User: How can a nanobody grip a surface where nonpolar side chains lie among arginines, beside a strand whose backbone needs hydrogen-bond partners? The target is an OmpR/PhoB-type domain-containing protein from the Terrabacteria group.

Target: MPAHQVQRGTEQIALTPLEFDLLVALARKPRQVFTREVLLEQVWGYRHAADTRLVNVHVQRLRSKVETDPEHPEVVLTVRGVGYKAGPP

Starting nanobody: QVQLAETGGGLVQPGGARTLSCAASESVSNLHIMGWYRQAPGKPRELVAEILSTGIKIYGDSLKGRFTISRDNAANTVNLQMNNLAPEDTALYYCNALLATEYGNELYWGQGTQVTVSS

In silico complex, binder last:
């Protein structure tokens, strides 16, 4: 498994491979709002998985690592009723 | 359209250091991603470093600890500090940027600047 180095300022951030893939998927299509179903397919490789709670859990874990304040996220945003997107520049 | 211009390449001895700079025609704080890739002869282009609009930095896995990316808003550049250079770092280094529009993501590349590490 390739080990990418992720930092906030000078602080190293240890992401699991799935957390890293989730971050990159959102960041590289910053205008896209990803439904949980699309994220399951694109990040986890599930075509028909029904348990979207997996996405919510990983978003919570990712936020705890990359957000300065996970309760007021700026990197991974929730779009109520739709899914998740990258924060604006 | 975003124009990117790299500077700072050249010949350097093993163990040496060098800073590459990428000037952008758009404010660097408005670009969603800026970063550096490199391509050595006969090899695919590979990620060196990226900095996201939020300040999160991502480095390629072969470069751990030797390279540092930073954004300089005053100079309107994105810089790559390269330390302890080795012959395997010899490559054409490209700045890139991603700007999202209503039609999708637009990816821009500079012309590249050569870094050559030789004794």
């Amino acid at each position: 498994m390739p080990a990418h180095q992720v930092q906030r300022g000078t602080e190293q951030i240890a992401l699991t491979p799935l957390e890293f893939d989730l971050l990159v998927a959102l960041a590289r299509k910053p205008r896209q709002v990803f439904t949980r179903e699309v994220l399951l397919e694109q990040v986890w490789g599930y075509r028909h998985a029904a348990d979207t709670r997996l996405v919510n859990v990983h978003v919570q874990r990712l936020r705890s690592k990359v957000e300065t304040d996970p309760e007021h996220p700026e990197v991974v945003l929730t779009v109520r009723g739709v899914g998740y997107k990258a924060g604006p520049p | 359209q975003v124009q990117l211009a790299e500077t700072g390449g050249g010949l350097v001895q093993p163990g040496g250091a060098r800073t590459l700079s990428c000037a952008a025609s758009e404010s660097v704080s408005n670009l969603h991603i800026m970063g550096w890739y490199r391509q050595a002869p006969g090899k695919p282009r590979e990620l060196v470093a990226e900095i996201l609009s939020t300040g999160i930095k991502i480095y390629g896995d072969s470069l751990k600890g030797r390279f540092t990316i930073s954004r300089d808003n005053a100079a309107n550049t994105v810089n790559l500090q390269m330390n302890n250079l080795a012959p395997e770092d010899t490559a054409l280094y490209y700045c890139n940027a991603l700007l999202a529009t209503e039609y999708g993501n637009e990816l821009y590349w500079g012309q590249g600047t050569q870094v050559t590490v030789s004794s």

Advisor: It has to cover nonpolar surface while satisfying the polar groups nearby. All structures and outcomes here are predicted, not measured. Each trial mutates the incumbent, the best nanobody so far, and numbering is sequential along each chain rather than by an antibody scheme.

User: What does Lys57Met do in CDR2?

Advisor: Predicted binding is improved, and this becomes the incumbent. Methionine keeps the backbone hydrogen bond to target Gln7 and adds packing against Gln7 and Gly9, although binder His32 and Ser53 lose contact with target Pro89. An uncharged chain probably lies more comfortably along this strand.

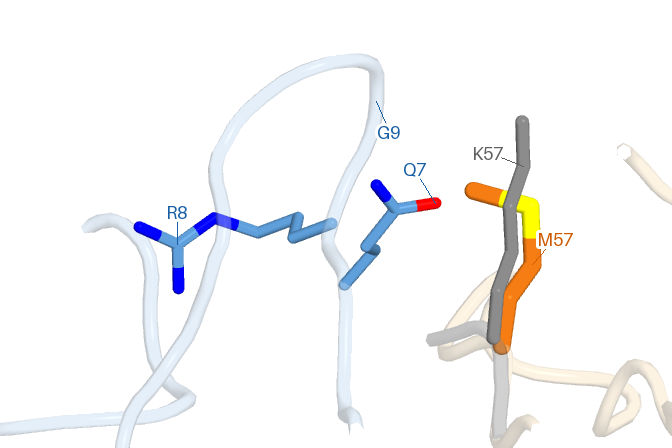
Lys57Met near target Gln7, Arg8 and Gly9, with the old side chain gray, the new one orange and target residues blue. Dashes in these pictures mark polar contacts in a single prediction; the text counts only contacts that most of the models share.

User: And Leu98Asp in CDR3?

Advisor: The predicted effect is strongly negative. Leucine rests against target Pro30, whereas the aspartate variant cannot be placed reliably. A short, charged group is probably a poor cover for the nonpolar proline ring.

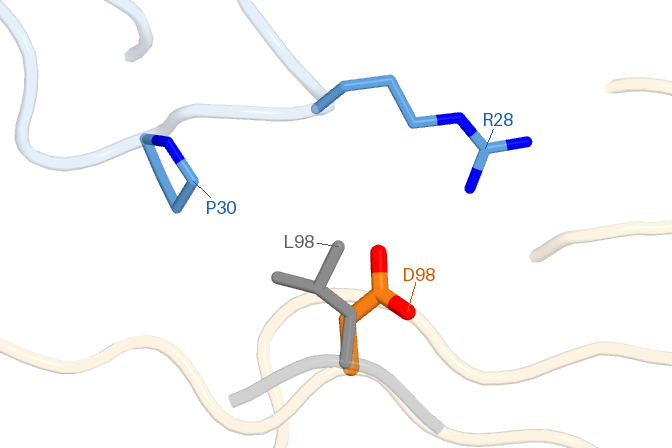
Leu98Asp near target Arg28 and Pro30.

User: What about His32Phe + Thr54Asn?

Advisor: The pair is far inferior by the score. In the incumbent, His32 of CDR1 meets target Pro30 and Thr54 of CDR2 meets target Val75. The variant has no dependable binding geometry, and this trial cannot separate the two mutations.

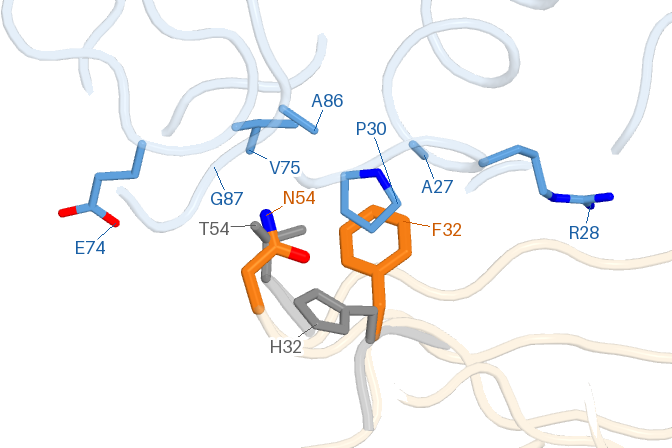
His32Phe + Thr54Asn overlaid on the incumbent's pose, near target Pro30 and Val75.

User: How does Ala100Tyr fare?

Advisor: It is predicted to bind much more weakly. The CDR3 alanine fits against target Pro30 and Arg31, and with tyrosine the docking becomes uncertain. There may be too little room for a ring.

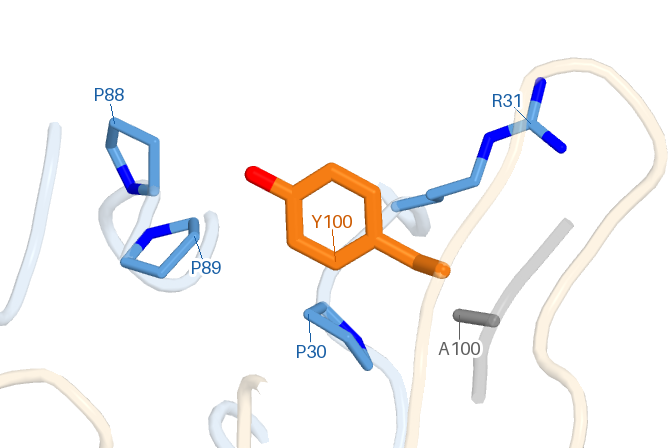
Ala100Tyr near target Pro30, Arg31, Pro88 and Pro89.

User: And Glu102Ser, further along that loop?

Advisor: Predicted binding is essentially unchanged, so Glu102 stays. Both side chains only graze target Arg31, suggesting that the negative charge contributes little here.

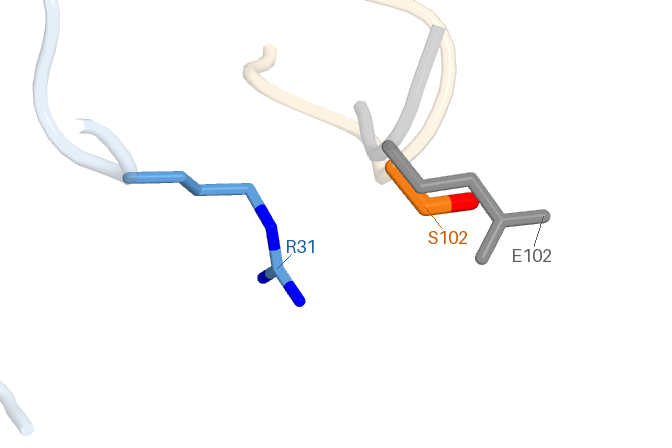
Glu102Ser near target Arg31.

User: What comes of Ile58Leu + Thr101Ile?

Advisor: Predicted binding is greatly reduced. Binder Ile58 lies against target His4 and Phe20, while binder Thr101 only brushes target Arg31 in this incumbent. No convincing complex emerges afterward; altered branching, the lost hydroxyl or both could be responsible.

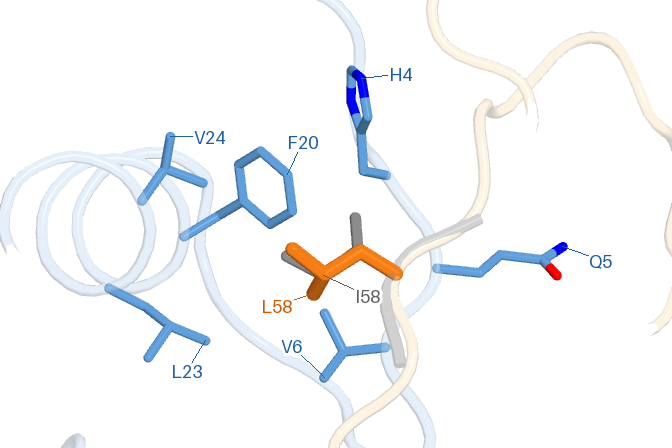
Ile58Leu near target His4, Val6 and Phe20.

User: What does Ile56Glu do?

Advisor: It has a large negative predicted effect. This CDR2 isoleucine contacts target Arg8 and Val75, and the variant finds no reliable placement. Glutamate could in principle pair with arginine, but the position seems to need nonpolar packing instead.

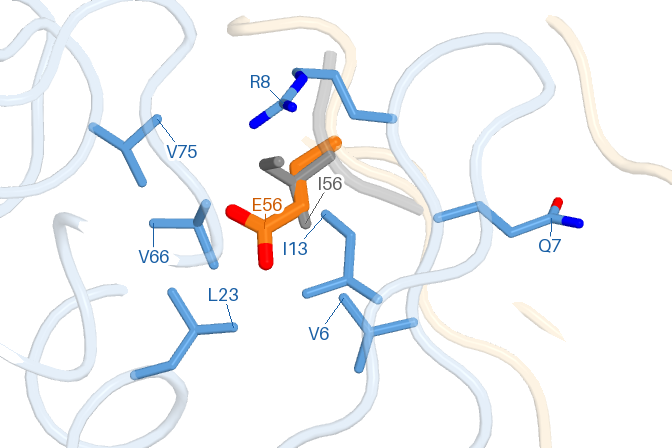
Ile56Glu overlaid on the incumbent's pose, near target Arg8, Ile13 and Val75.

User: How about Ile58Phe?

Advisor: It is inferior by the score. Where isoleucine touches target His4 and Phe20, the ring reaches target Val6, Phe20, Leu23 and Val24. That broader nonpolar contact does not explain the decline, though crowding or the loss of His4 packing might.

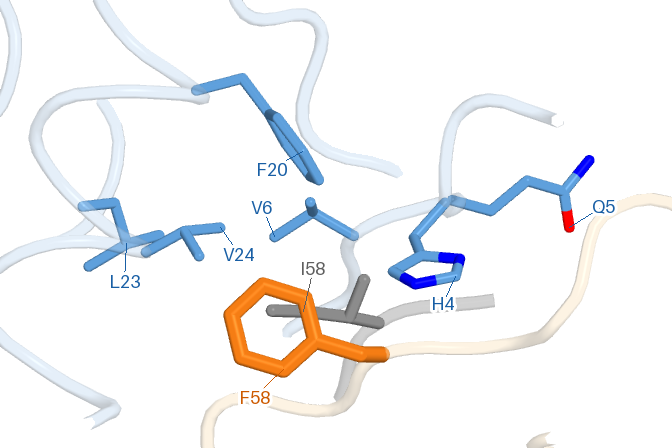
Ile58Phe near target His4, Val6, Phe20, Leu23 and Val24.

User: And His32Met?

Advisor: Much weaker binding is predicted. Histidine leans on target Pro30, but with methionine the complex is poorly defined. A flexible, nonpolar chain may be a poor substitute for a flat, polar group.

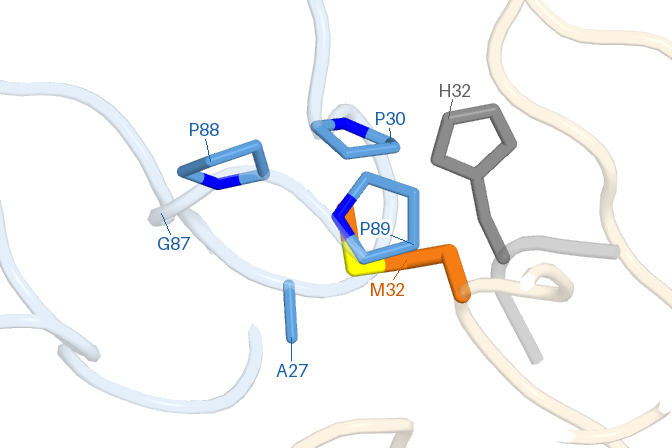
His32Met near target Ala27, Pro30 and Pro88.

User: What happens with Glu50Arg?

Advisor: Predicted binding is sharply reduced. Glu50 in CDR2 forms a salt bridge with target Arg28, and the variant yields no trustworthy arrangement. Reversing the charge presumably turns attraction into repulsion.

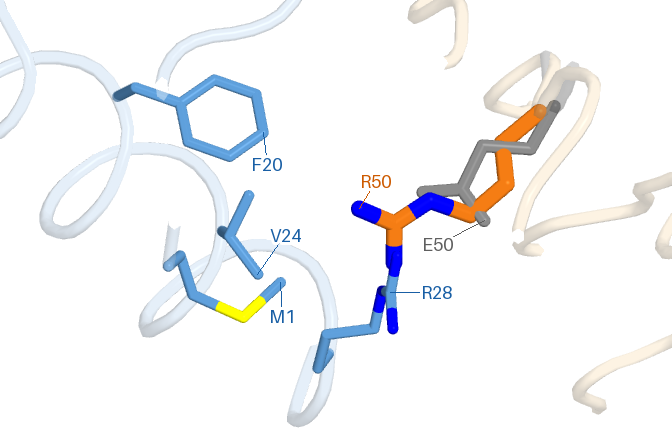
Glu50Arg overlaid on the incumbent's pose, near target Phe20, Val24 and Arg28.

User: What about Ile58Val + Ala100Tyr?

Advisor: By the score, this is far inferior. The incumbent's packing on target His4 and Phe20, and on Pro30 and Arg31, gives way to an uncertain pose. Ala100Tyr causes a large drop alone, so valine's effect remains unknown.

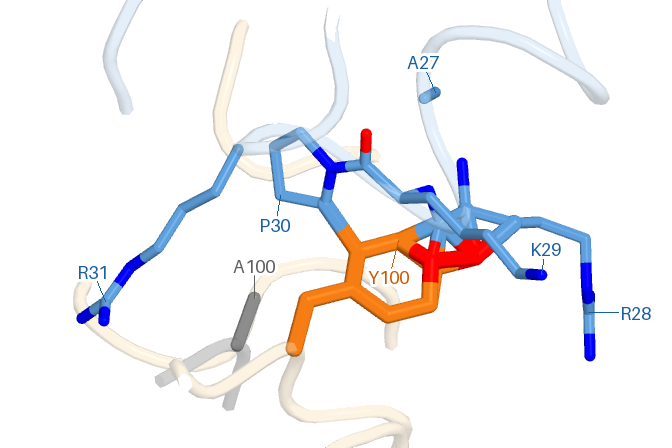
Ala100Tyr near target Arg28, Pro30 and Arg31.

User: And Ser53Gln in CDR2?

Advisor: It is predicted to bind more tightly, and joins Lys57Met in the incumbent. Serine skims target Gly87 and Pro88, whereas glutamine settles against Pro88, probably thanks to its longer reach. Binder Ile58 loses its contact with target His4 in this model.

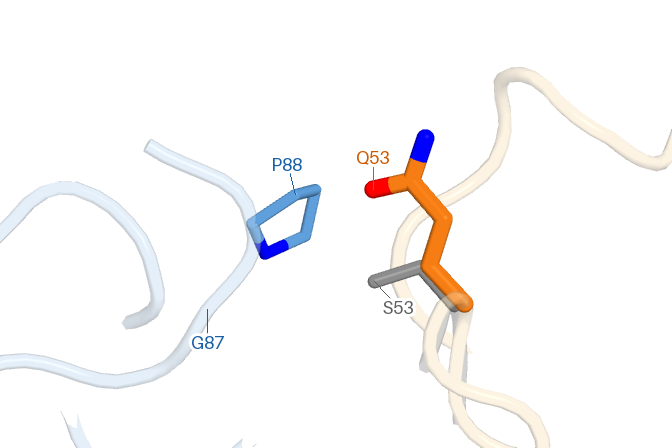
Ser53Gln near target Gly87 and Pro88.

User: How does Asn105Met fare?

Advisor: The predicted effect is heavily negative. This CDR3 asparagine hydrogen-bonds to the backbone of target Arg28. Methionine's side chain cannot donate such a bond, which may be why the variant lacks a settled pose.

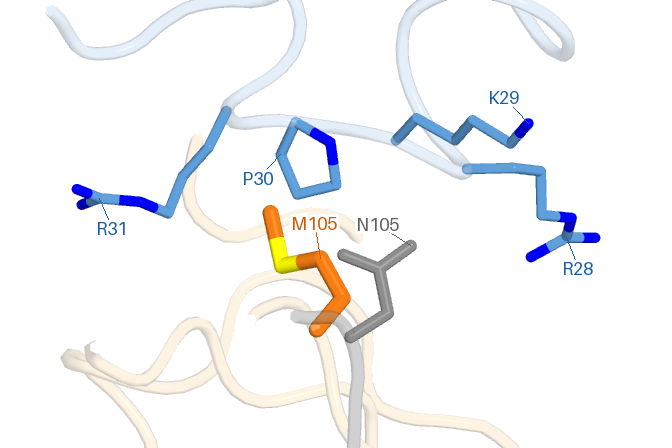
Asn105Met overlaid on the incumbent's pose, near target Arg28 and Lys29.

User: What does Leu98Lys do?

Advisor: Predicted binding is greatly reduced. Packing on target Pro30 is replaced by a positive charge near target Arg28, and a new contact between framework Asp61 and target Ala3 does not compensate. Repulsion probably contributes, but since aspartate also fares badly, the shared problem seems to be losing leucine's nonpolar fit.

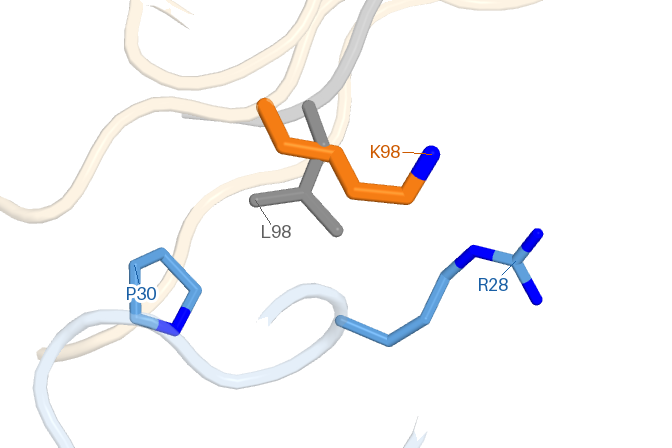
Leu98Lys near target Arg28 and Pro30.

User: And Ala100Gly + Leu107His in CDR3?

Advisor: The pair is superior by the score, and both enter the incumbent. Glycine only grazes target Pro30 and Arg31, where alanine packs, and neither residue at binder position 107 touches the target steadily. Binder Ile33 gains contact with target Ala27, so the nanobody may seat differently, but neither mutation can be credited alone.

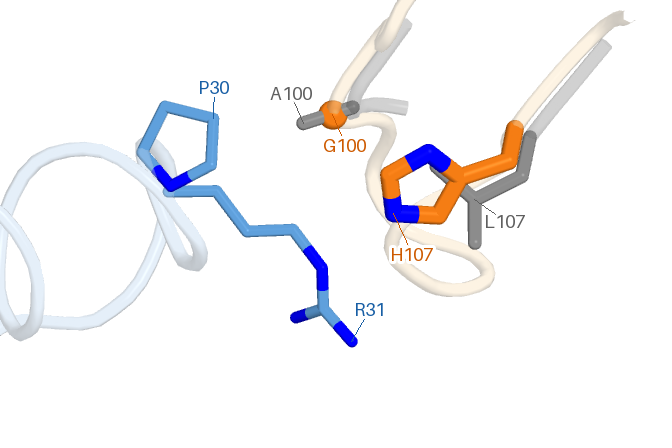
Ala100Gly + Leu107His with target Pro30 and Arg31.

User: What about His32Asn?

Advisor: Predicted binding is about the same, and His32 stays. Either residue sits against target Pro30. Asparagine may preserve the flat, polar character that methionine lacks.

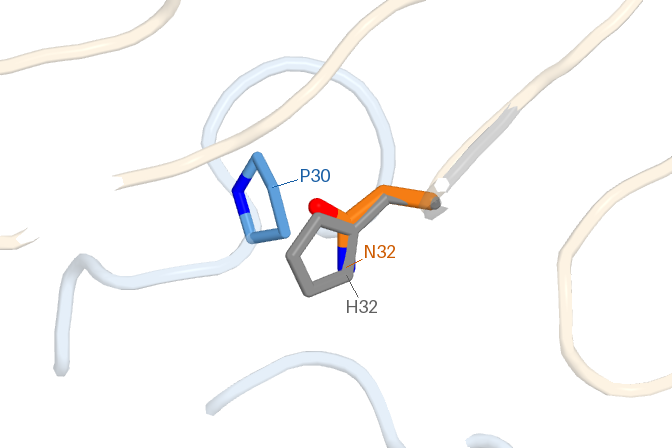
His32Asn near target Pro30.

User: And Ile56Tyr?

Advisor: It is predicted to bind far more weakly. Isoleucine's contacts with target Arg8 and Val75 give way to an unreliable placement. Taken with glutamate, this suggests a space suited to a compact, nonpolar side chain.

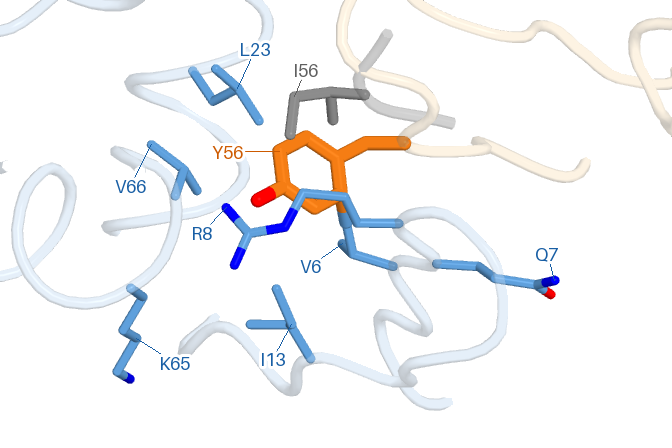
Ile56Tyr near target Arg8, Ile13, Leu23 and Val66.

User: Which design is best overall?

Advisor: The incumbent carrying Ser53Gln + Lys57Met + Ala100Gly + Leu107His. Its predicted binding is much improved over the start, and its interface is modelled with confidence.

Final nanobody: QVQLAETGGGLVQPGGARTLSCAASESVSNLHIMGWYRQAPGKPRELVAEILQTGIMIYGDSLKGRFTISRDNAANTVNLQMNNLAPEDTALYYCNALLGTEYGNEHYWGQGTQVTVSS

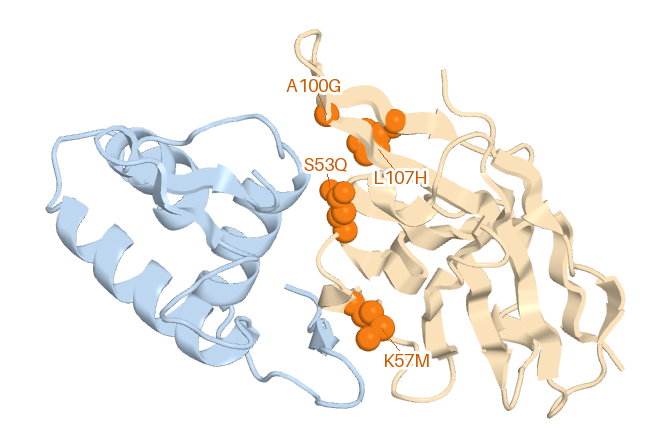
The whole final complex, with the target pale blue, the binder pale orange and side chains that differ from the start as orange spheres.

User: What does this target want from a binder?

Advisor: The predictions favor an interface carried largely by CDR2. The backbones of binder Met57 and Tyr59 pair with target Gln7 and Gln5, while binder Glu50 supplies a negative charge for target Arg28. Isoleucine is favored at binder positions 56 and 58, against target Val75 and Phe20. Long, uncharged side chains add packing, Met57 along the target strand and Gln53 on target Pro88.

Around target Arg28 and Pro30, the predictions favor a binder with nonpolar Leu98, histidine or asparagine at 32, and a small residue at 100, with glycine tested only alongside His107. They also favor asparagine over methionine at 105, although its hydrogen bond is not among the final design's main contacts.

They argue against a positive charge at binder position 50, either charge at 98, glutamate at 56, methionine at 32, and aromatic rings at 56, 58 or 100.